The target is a helix-turn-helix transcriptional regulator from Rhodobacterales, possibly a single domain of the protein.

Target sequence: MTYIPALQALADPTRRALLDRLRLGPASAGRLAQGFRVSRPAVSQHLRVLVCAGLLDVSACGARRIYRLRPEGLEALRGYLDALCHDARMGTPPDAPPSA

Starting nanobody, numbered sequentially along the chain: QVQLQESGGGTVQPGGSLKLSCSAAPEPGYSIDAAGWFRQAPGQEREFVAGINWDKGDTYYADSVKGRFTISRDNAMNAVYLQMNSVKAEDTAVYYCAAYAERRSGGGSQYELYWGQGTQVTVSS

The two are predicted to dock like this:
Amino acid sequence: MTYIPALQALADPTRRALLDRLRLGPASAGRLAQGFRVSRPAVSQHLRVLVCAGLLDVSACGARRIYRLRPEGLEALRGYLDALCHDARMGTPPDAPPSA
Amino acid sequence: QVQLQESGGGTVQPGGSLKLSCSAAPEPGYSIDAAGWFRQAPGQEREFVAGINWDKGDTYYADSVKGRFTISRDNAMNAVYLQMNSVKAEDTAVYYCAAYAERRSGGGSQYELYWGQGTQVTVSS
Repeated sequence: MTYIPALQALADPTRRALLDRLRLGPASAGRLAQGFRVSRPAVSQHLRVLVCAGLLDVSACGARRIYRLRPEGLEALRGYLDALCHDARMGTPPDAPPSA
Repeated sequence: QVQLQESGGGTVQPGGSLKLSCSAAPEPGYSIDAAGWFRQAPGQEREFVAGINWDKGDTYYADSVKGRFTISRDNAMNAVYLQMNSVKAEDTAVYYCAAYAERRSGGGSQYELYWGQGTQVTVSS
């Protein structure tokens, strides 16, 4: 899976806040919607984007869906960022000679 | 802004117990939605330990601490606690309190995750 869906999902501040909330444990869409002053359908749409980007897992608990962070979901993005950081360090040009 | 201050860290023998406290000081217009504990051992990445929902008190634990650690909170005191029982050498780490809090403003609500400075727990004979 490429890193682009994860990067696009992270660009939205509501989706970042949902991810930050889920760092403290799994939650249902209903509980997540209570923590945000946006509509239930809007939260559900954000959660769908996060699941499709591979950042969340969802499971059924009776009639409710429980969302949790998916540990593997950011691996491609982390790899891309690590490669950029490595290349930036190795590509730093040498200092100019001491005299012009 | 929500200021978080951990306390209760120290040295404890294997099999012993220790209770960590986290005092939250939200500025006016902030309210806590959830809180938790993370830890970071030397040379390792920070990992989740336990979390608690502020309103109903539902709790969640990392598998490595289930049955040994208990998270609780006191809404009146804006405090969260971690009772550590049957501690092991692997529990040695800096423990960080975290709080997920809403900032209410005229432009709507925003949520942020806030972190304490950490408290050291050392499990040694």

Nothing here is measured in a lab: the structures and the effect of every substitution are computed predictions.

The first variant carries N53D in CDR2 and Y100V in CDR3. The starting nanobody has no reliable docking, so neither old residue has known contacts. The pair is predicted to stabilize the complex and becomes the reference. Asp53 forms salt bridges with target Arg21 and Arg31, while Val100 rests against Arg21 and Leu24. Charge pairing and a smaller nonpolar side chain may both help.

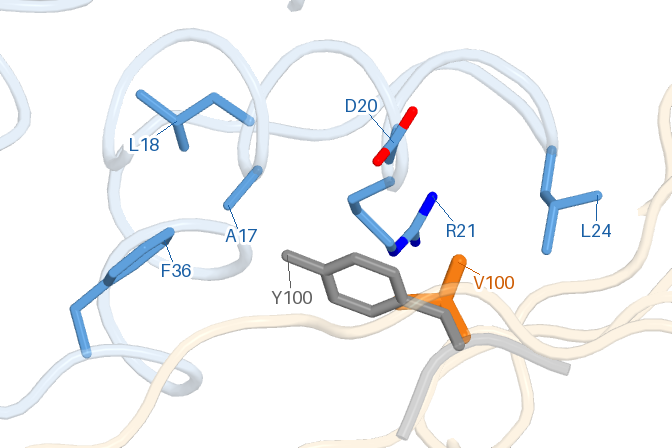
Y100V near target Asp20, Arg21, Leu24 and Phe36, with the old side chain gray, the new one orange and target residues blue. Throughout, dashed lines are the polar contacts of just the one model drawn; the description keeps to bonds found in a majority of the models.

G51D (CDR2) and A98K (CDR3) replace small residues that only graze target Leu24. Predicted binding is much weaker, and no dependable pose remains. Larger, charged side chains probably fit poorly around this leucine.

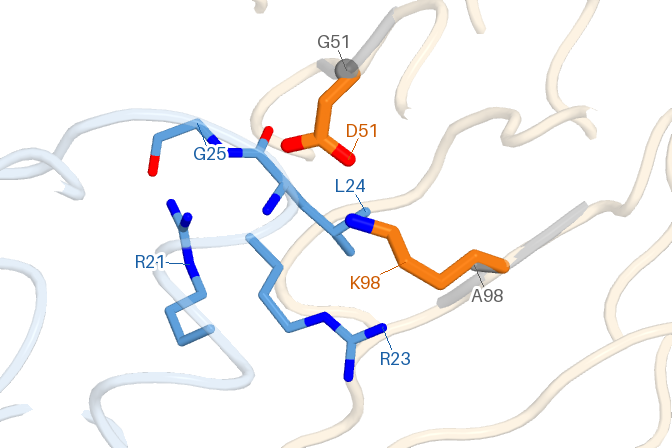
A98K and G51D laid onto the reference pose, near target Arg21, Arg23, Leu24 and Gly25.

Next come D33E and A34D in CDR1, with V100L. Asp33 pairs with target Arg21 and Arg31 and makes a backbone hydrogen bond to Arg31; Ala34 and Val100 lie against Arg21 and Leu24. The variant ranks far lower and cannot be placed reliably. A longer acid may misalign the salt bridges, or Asp34 may bury a charge against Leu24.

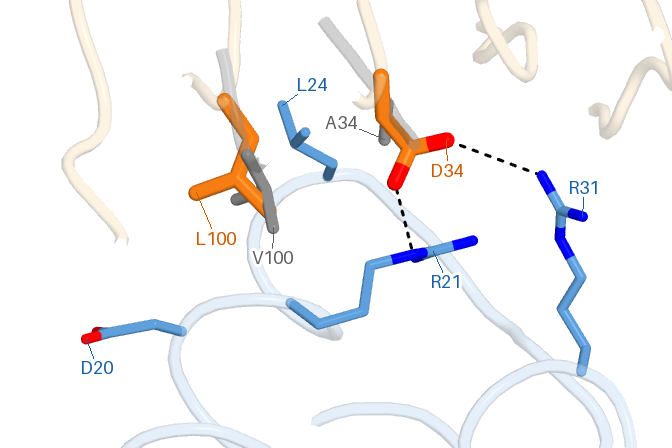
A34D and V100L near target Asp20, Arg21, Leu24 and Arg31.

L113Y alters a CDR3 leucine that lies against target Asp20 and Arg23. This substitution alone is predicted to destabilize the complex severely, leaving the docking uncertain. The rigid aromatic ring is probably too bulky here.

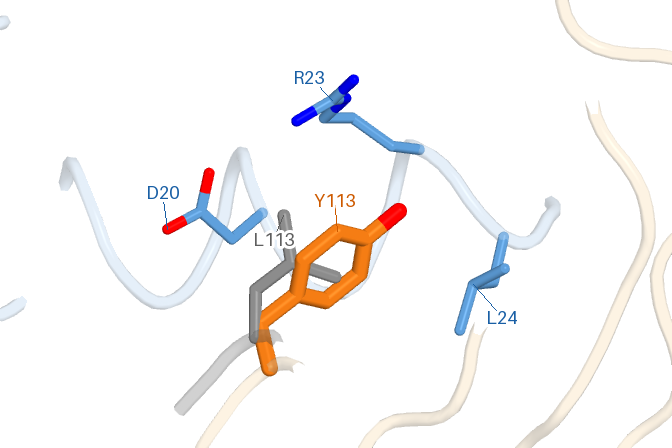
L113Y near target Asp20, Arg23 and Leu24.

R104Y and G107A both sit in CDR3, where Arg104 makes a backbone hydrogen bond to target Arg37 and Gly107 brushes the same residue. Predicted affinity decreases. Tyr104 leans on Arg37 without that bond, Ala107 has no lasting contact, and binder Tyr111 loses its hydrogen bond to the target's Leu32 backbone. The loop may prefer its original shape or glycine's flexibility.

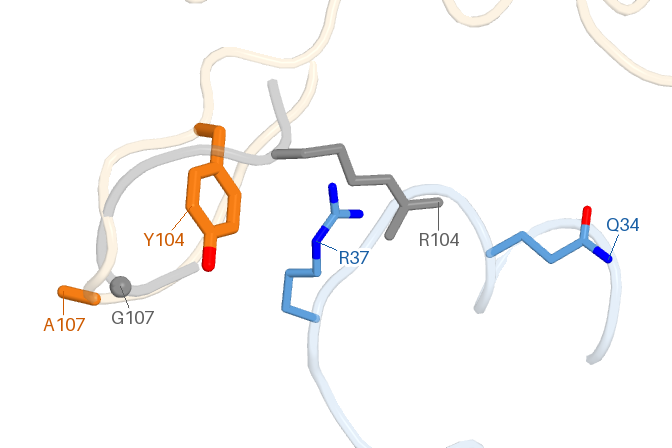
R104Y and G107A near target Gln34 and Arg37.

A99S, V100F and Y111F also change CDR3. Ala99 skims target Leu24, and Val100 touches Arg21 and Leu24. Tyr111 covers Ala17, Arg21, Leu32, Gly35 and Phe36, hydrogen bonding to the Arg31 and Leu32 backbone. The combination is computed to be favorable and becomes the reference.

Phe100 now spans target Ala17, Asp20, Arg21 and Phe36, Phe111 keeps Ala17, Gly35 and Phe36, and Ser99 makes no stable contact. Binder Leu113 also reaches Leu24. Nonpolar packing around Phe36 plausibly outweighs the lost hydrogen bonds, though no single substitution can be credited.

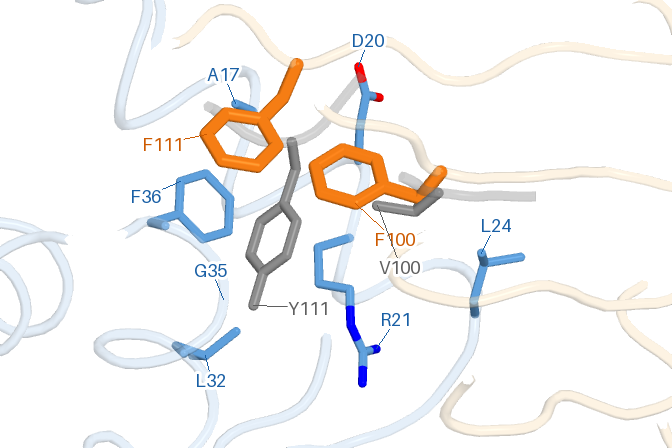
Y111F and V100F near target Ala17, Asp20, Arg21, Gly35 and Phe36.

I52L changes a CDR2 residue with only a glancing contact to target Leu24. The variant ranks higher and is carried forward. Leu52 is just as peripheral, and binder Phe111 loses touch with Ala17, so the contacts do not explain the gain.

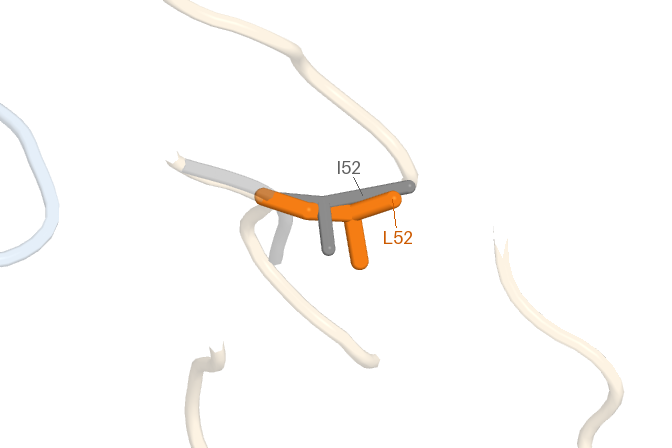
I52L, with no target residue close enough to be drawn.

D53S, F100Y and L113E replace the acid paired with target Arg21 and Arg31, the ring beside Phe36, and the leucine over Asp20, Arg23 and Leu24. Predicted affinity decreases sharply, with no trustworthy pose. Ser53 cannot form salt bridges, Tyr100 may bury a hydroxyl, and Glu113 could be repelled by Asp20; any of these might be responsible.

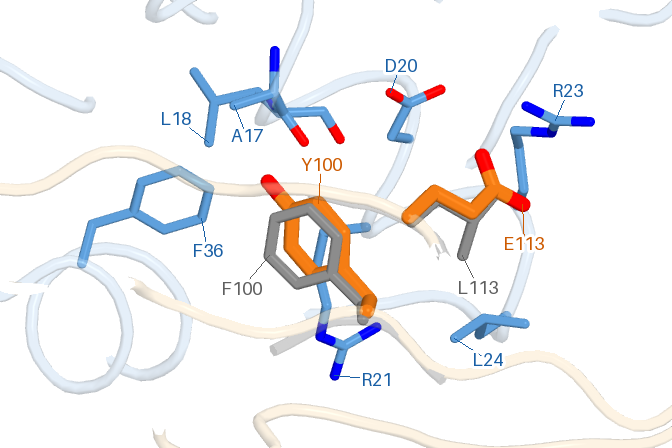
F100Y and L113E laid onto the reference pose, near target Asp20, Arg21, Arg23, Leu24 and Phe36.

The next variant combines G51A, K56R and E102D. Gly51 grazes target Leu24, Lys56 in CDR2 lies against Arg31 and near the like-charged Arg64, and Glu102 in CDR3 pairs with Arg37. Predicted binding is weaker. Ala51 meets Leu24, but framework Phe48 loses that contact. Arg56 leaves Arg31 while staying near Arg64, and Asp102 appears too short for its salt bridge. The cost may be shared.

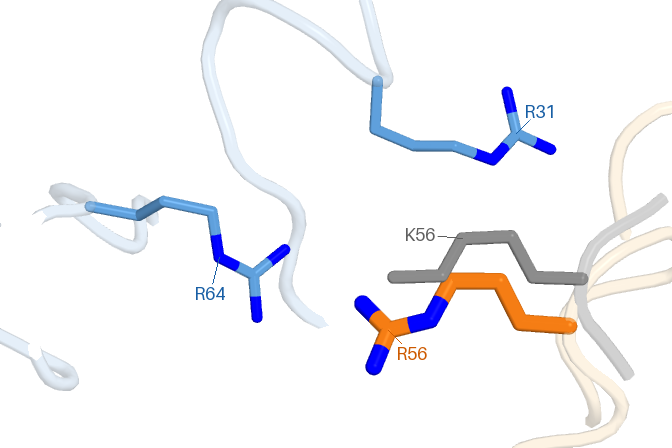
K56R near target Arg31 and Arg64.

W54N, D55S and A98G alter marginal contacts: in CDR2, Trp54 skims target Arg31 and Asp55 skims Arg31 and Gln34, while Ala98 brushes Leu24. The set is computed to be strongly unfavorable. Ser55 settles against Arg31 and the other two stay marginal. Binder Tyr60 loses Gly25, and Phe111 trades Gly35 for Ala17. These modest shifts hardly explain the drop, which may reflect lost loop support or lost negative charge.

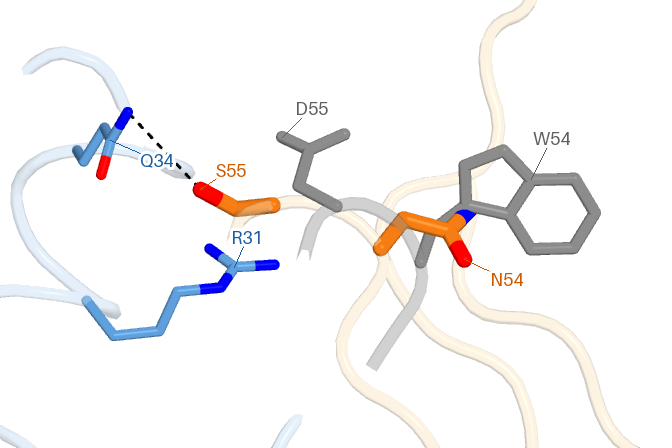
D55S and W54N near target Arg31 and Gln34.

D33E, D53N and F100Y change both aspartates that engage target Arg21 and Arg31, along with the ring beside Phe36. The variant ranks far lower and has no credible docking. Asn53 removes a charge and Glu33 repositions one, probably disrupting the arginine pairing, though the Tyr100 hydroxyl could also contribute.

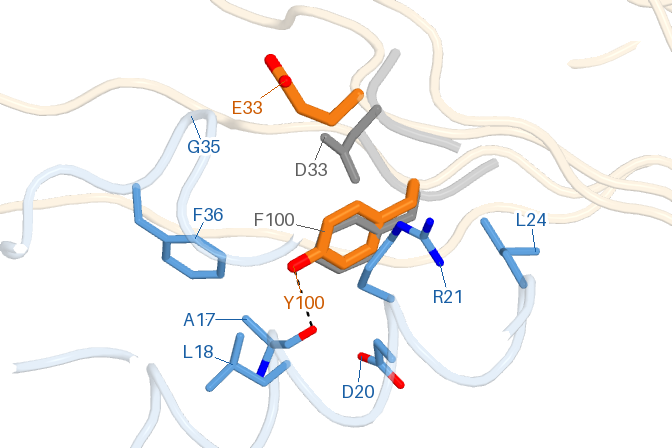
F100Y and D33E near target Asp20, Arg21, Leu24 and Phe36.

L113I swaps the leucine over target Asp20, Arg23 and Leu24 for its isomer. The change is predicted to destabilize the complex. Ile113 keeps Arg23 and Leu24 but misses Asp20, and new packing by binder Arg104 on Arg37 and Phe111 on Ala17 does not compensate. Branching close to the backbone seems to suit this spot less well.

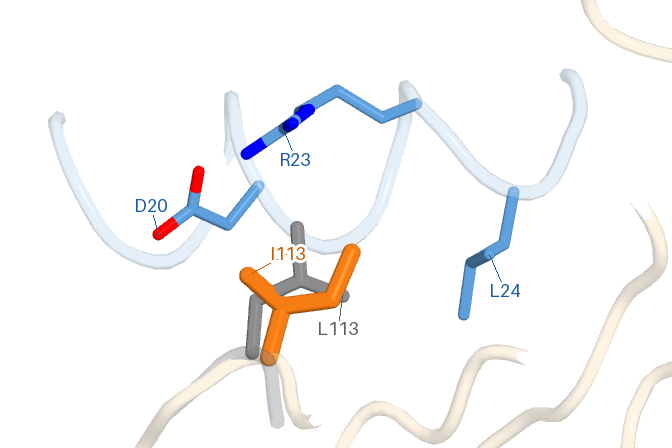
L113I near target Asp20, Arg23 and Leu24.

G36S (CDR1) and G51L replace glycines at the fringe of target Leu24, while F100L replaces the ring spanning Ala17, Asp20, Arg21 and Phe36. Predicted binding is far weaker, and the nanobody shifts. Ser36 hydrogen bonds to the Leu24 backbone and Leu51 meets Leu24 and Gly25. However, Leu100 misses Ala17 and Phe36, and binder Ala34 leaves Arg21 and Leu24. Added bulk around Leu24 may push the binder out of its better fit.

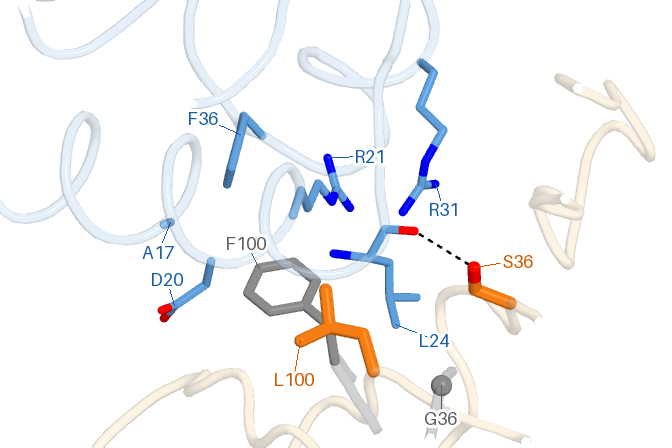
F100L and G36S near target Ala17, Arg21, Leu24 and Phe36.

In G51R, D55S and L113T, the old residues are the glycine next to target Leu24, the aspartate skimming Arg31 and Gln34, and the leucine over Asp20, Arg23 and Leu24. Predicted affinity decreases greatly, and the pose becomes unreliable. Arg51 probably crowds Leu24 and adds positive charge to an arginine-rich site, while Thr113 offers less nonpolar surface.

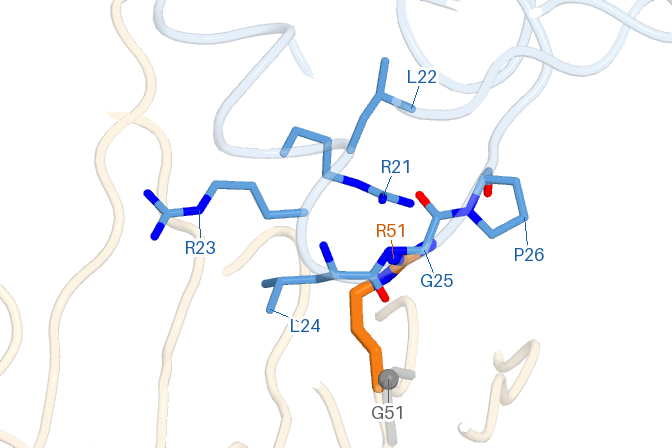
G51R laid onto the reference pose, near target Arg21, Arg23, Leu24 and Gly25.

K56G, Y60H and E112Y follow. Lys56 lies against target Arg31 and near Arg64, Tyr60 in CDR2 rests on Gly25 and Pro26, and Glu112 in CDR3 has no persistent contact. Predicted binding is stronger, making this the reference. His60 preserves the Gly25 and Pro26 packing, while Gly56 and Tyr112 make no stable contact. Relief of repulsion from the target's arginines is a plausible but unisolated cause.

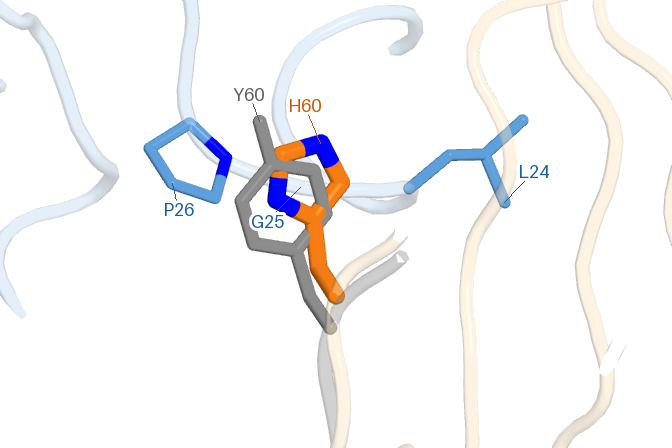
Y60H near target Leu24, Gly25 and Pro26.

E102D, F111L and L113M alter the salt bridge to target Arg37, the ring on Gly35 and Phe36, and the leucine over Asp20, Arg23 and Leu24. Predicted affinity is essentially unchanged, so the reference stays. Asp102 only brushes Arg37, Leu111 keeps Phe36, and Met113 retains the leucine's contacts. Flexible methionine seems to fit, and the Arg37 bridge may be dispensable, although opposing effects could cancel.

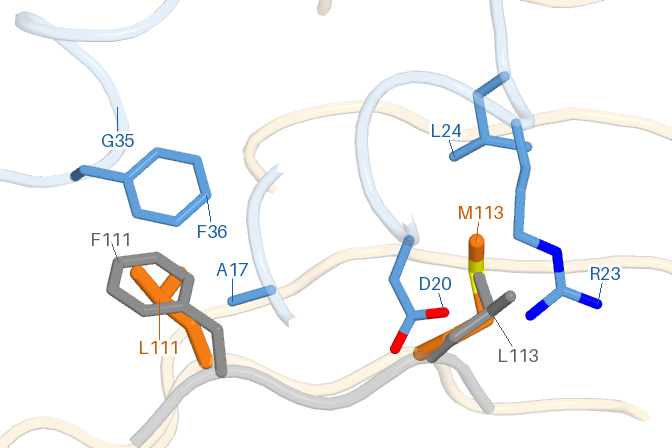
L113M and F111L near target Asp20, Arg23, Leu24 and Phe36.

The best design carries I52L, N53D, K56G, Y60H, A99S, Y100F, Y111F and E112Y. It ranks far higher than the start and has a confidently predicted interface.

Final sequence: QVQLQESGGGTVQPGGSLKLSCSAAPEPGYSIDAAGWFRQAPGQEREFVAGLDWDGGDTHYADSVKGRFTISRDNAMNAVYLQMNSVKAEDTAVYYCASFAERRSGGGSQFYLYWGQGTQVTVSS

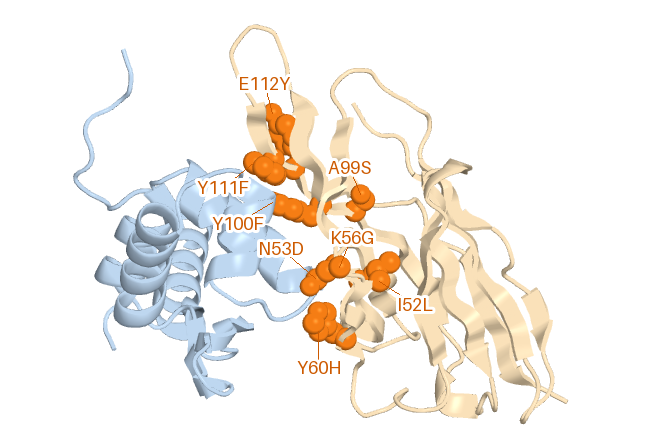
The final complex, with the target pale blue, the binder pale orange and side chains that differ from the start as orange spheres.

For this target, the predictions favor short acids at binder positions 33 and 53, paired with target Arg21 and Arg31, beside a nonpolar surface. Phe100 covers target Ala17, Asp20, Arg21 and Phe36, and Phe111 covers Gly35 and Phe36, with leucine apparently tolerated at 111. Position 113 favors leucine, or possibly methionine, over Asp20, Arg23 and Leu24; isoleucine ranks lower and tyrosine far lower.

Binder Ala34 and framework Phe38 and Phe48 surround target Leu24, His60 rests on Gly25 and Pro26, and Glu102 adds a perhaps optional salt bridge to Arg37. Though the evidence comes from combined substitutions, the predictions favor keeping Gly36, Gly51, Ala98, Trp54 and Asp55. They argue against bulk or charge crowding Leu24, a hydroxyl on the ring at 100, and a basic residue at 56 near the target's arginines.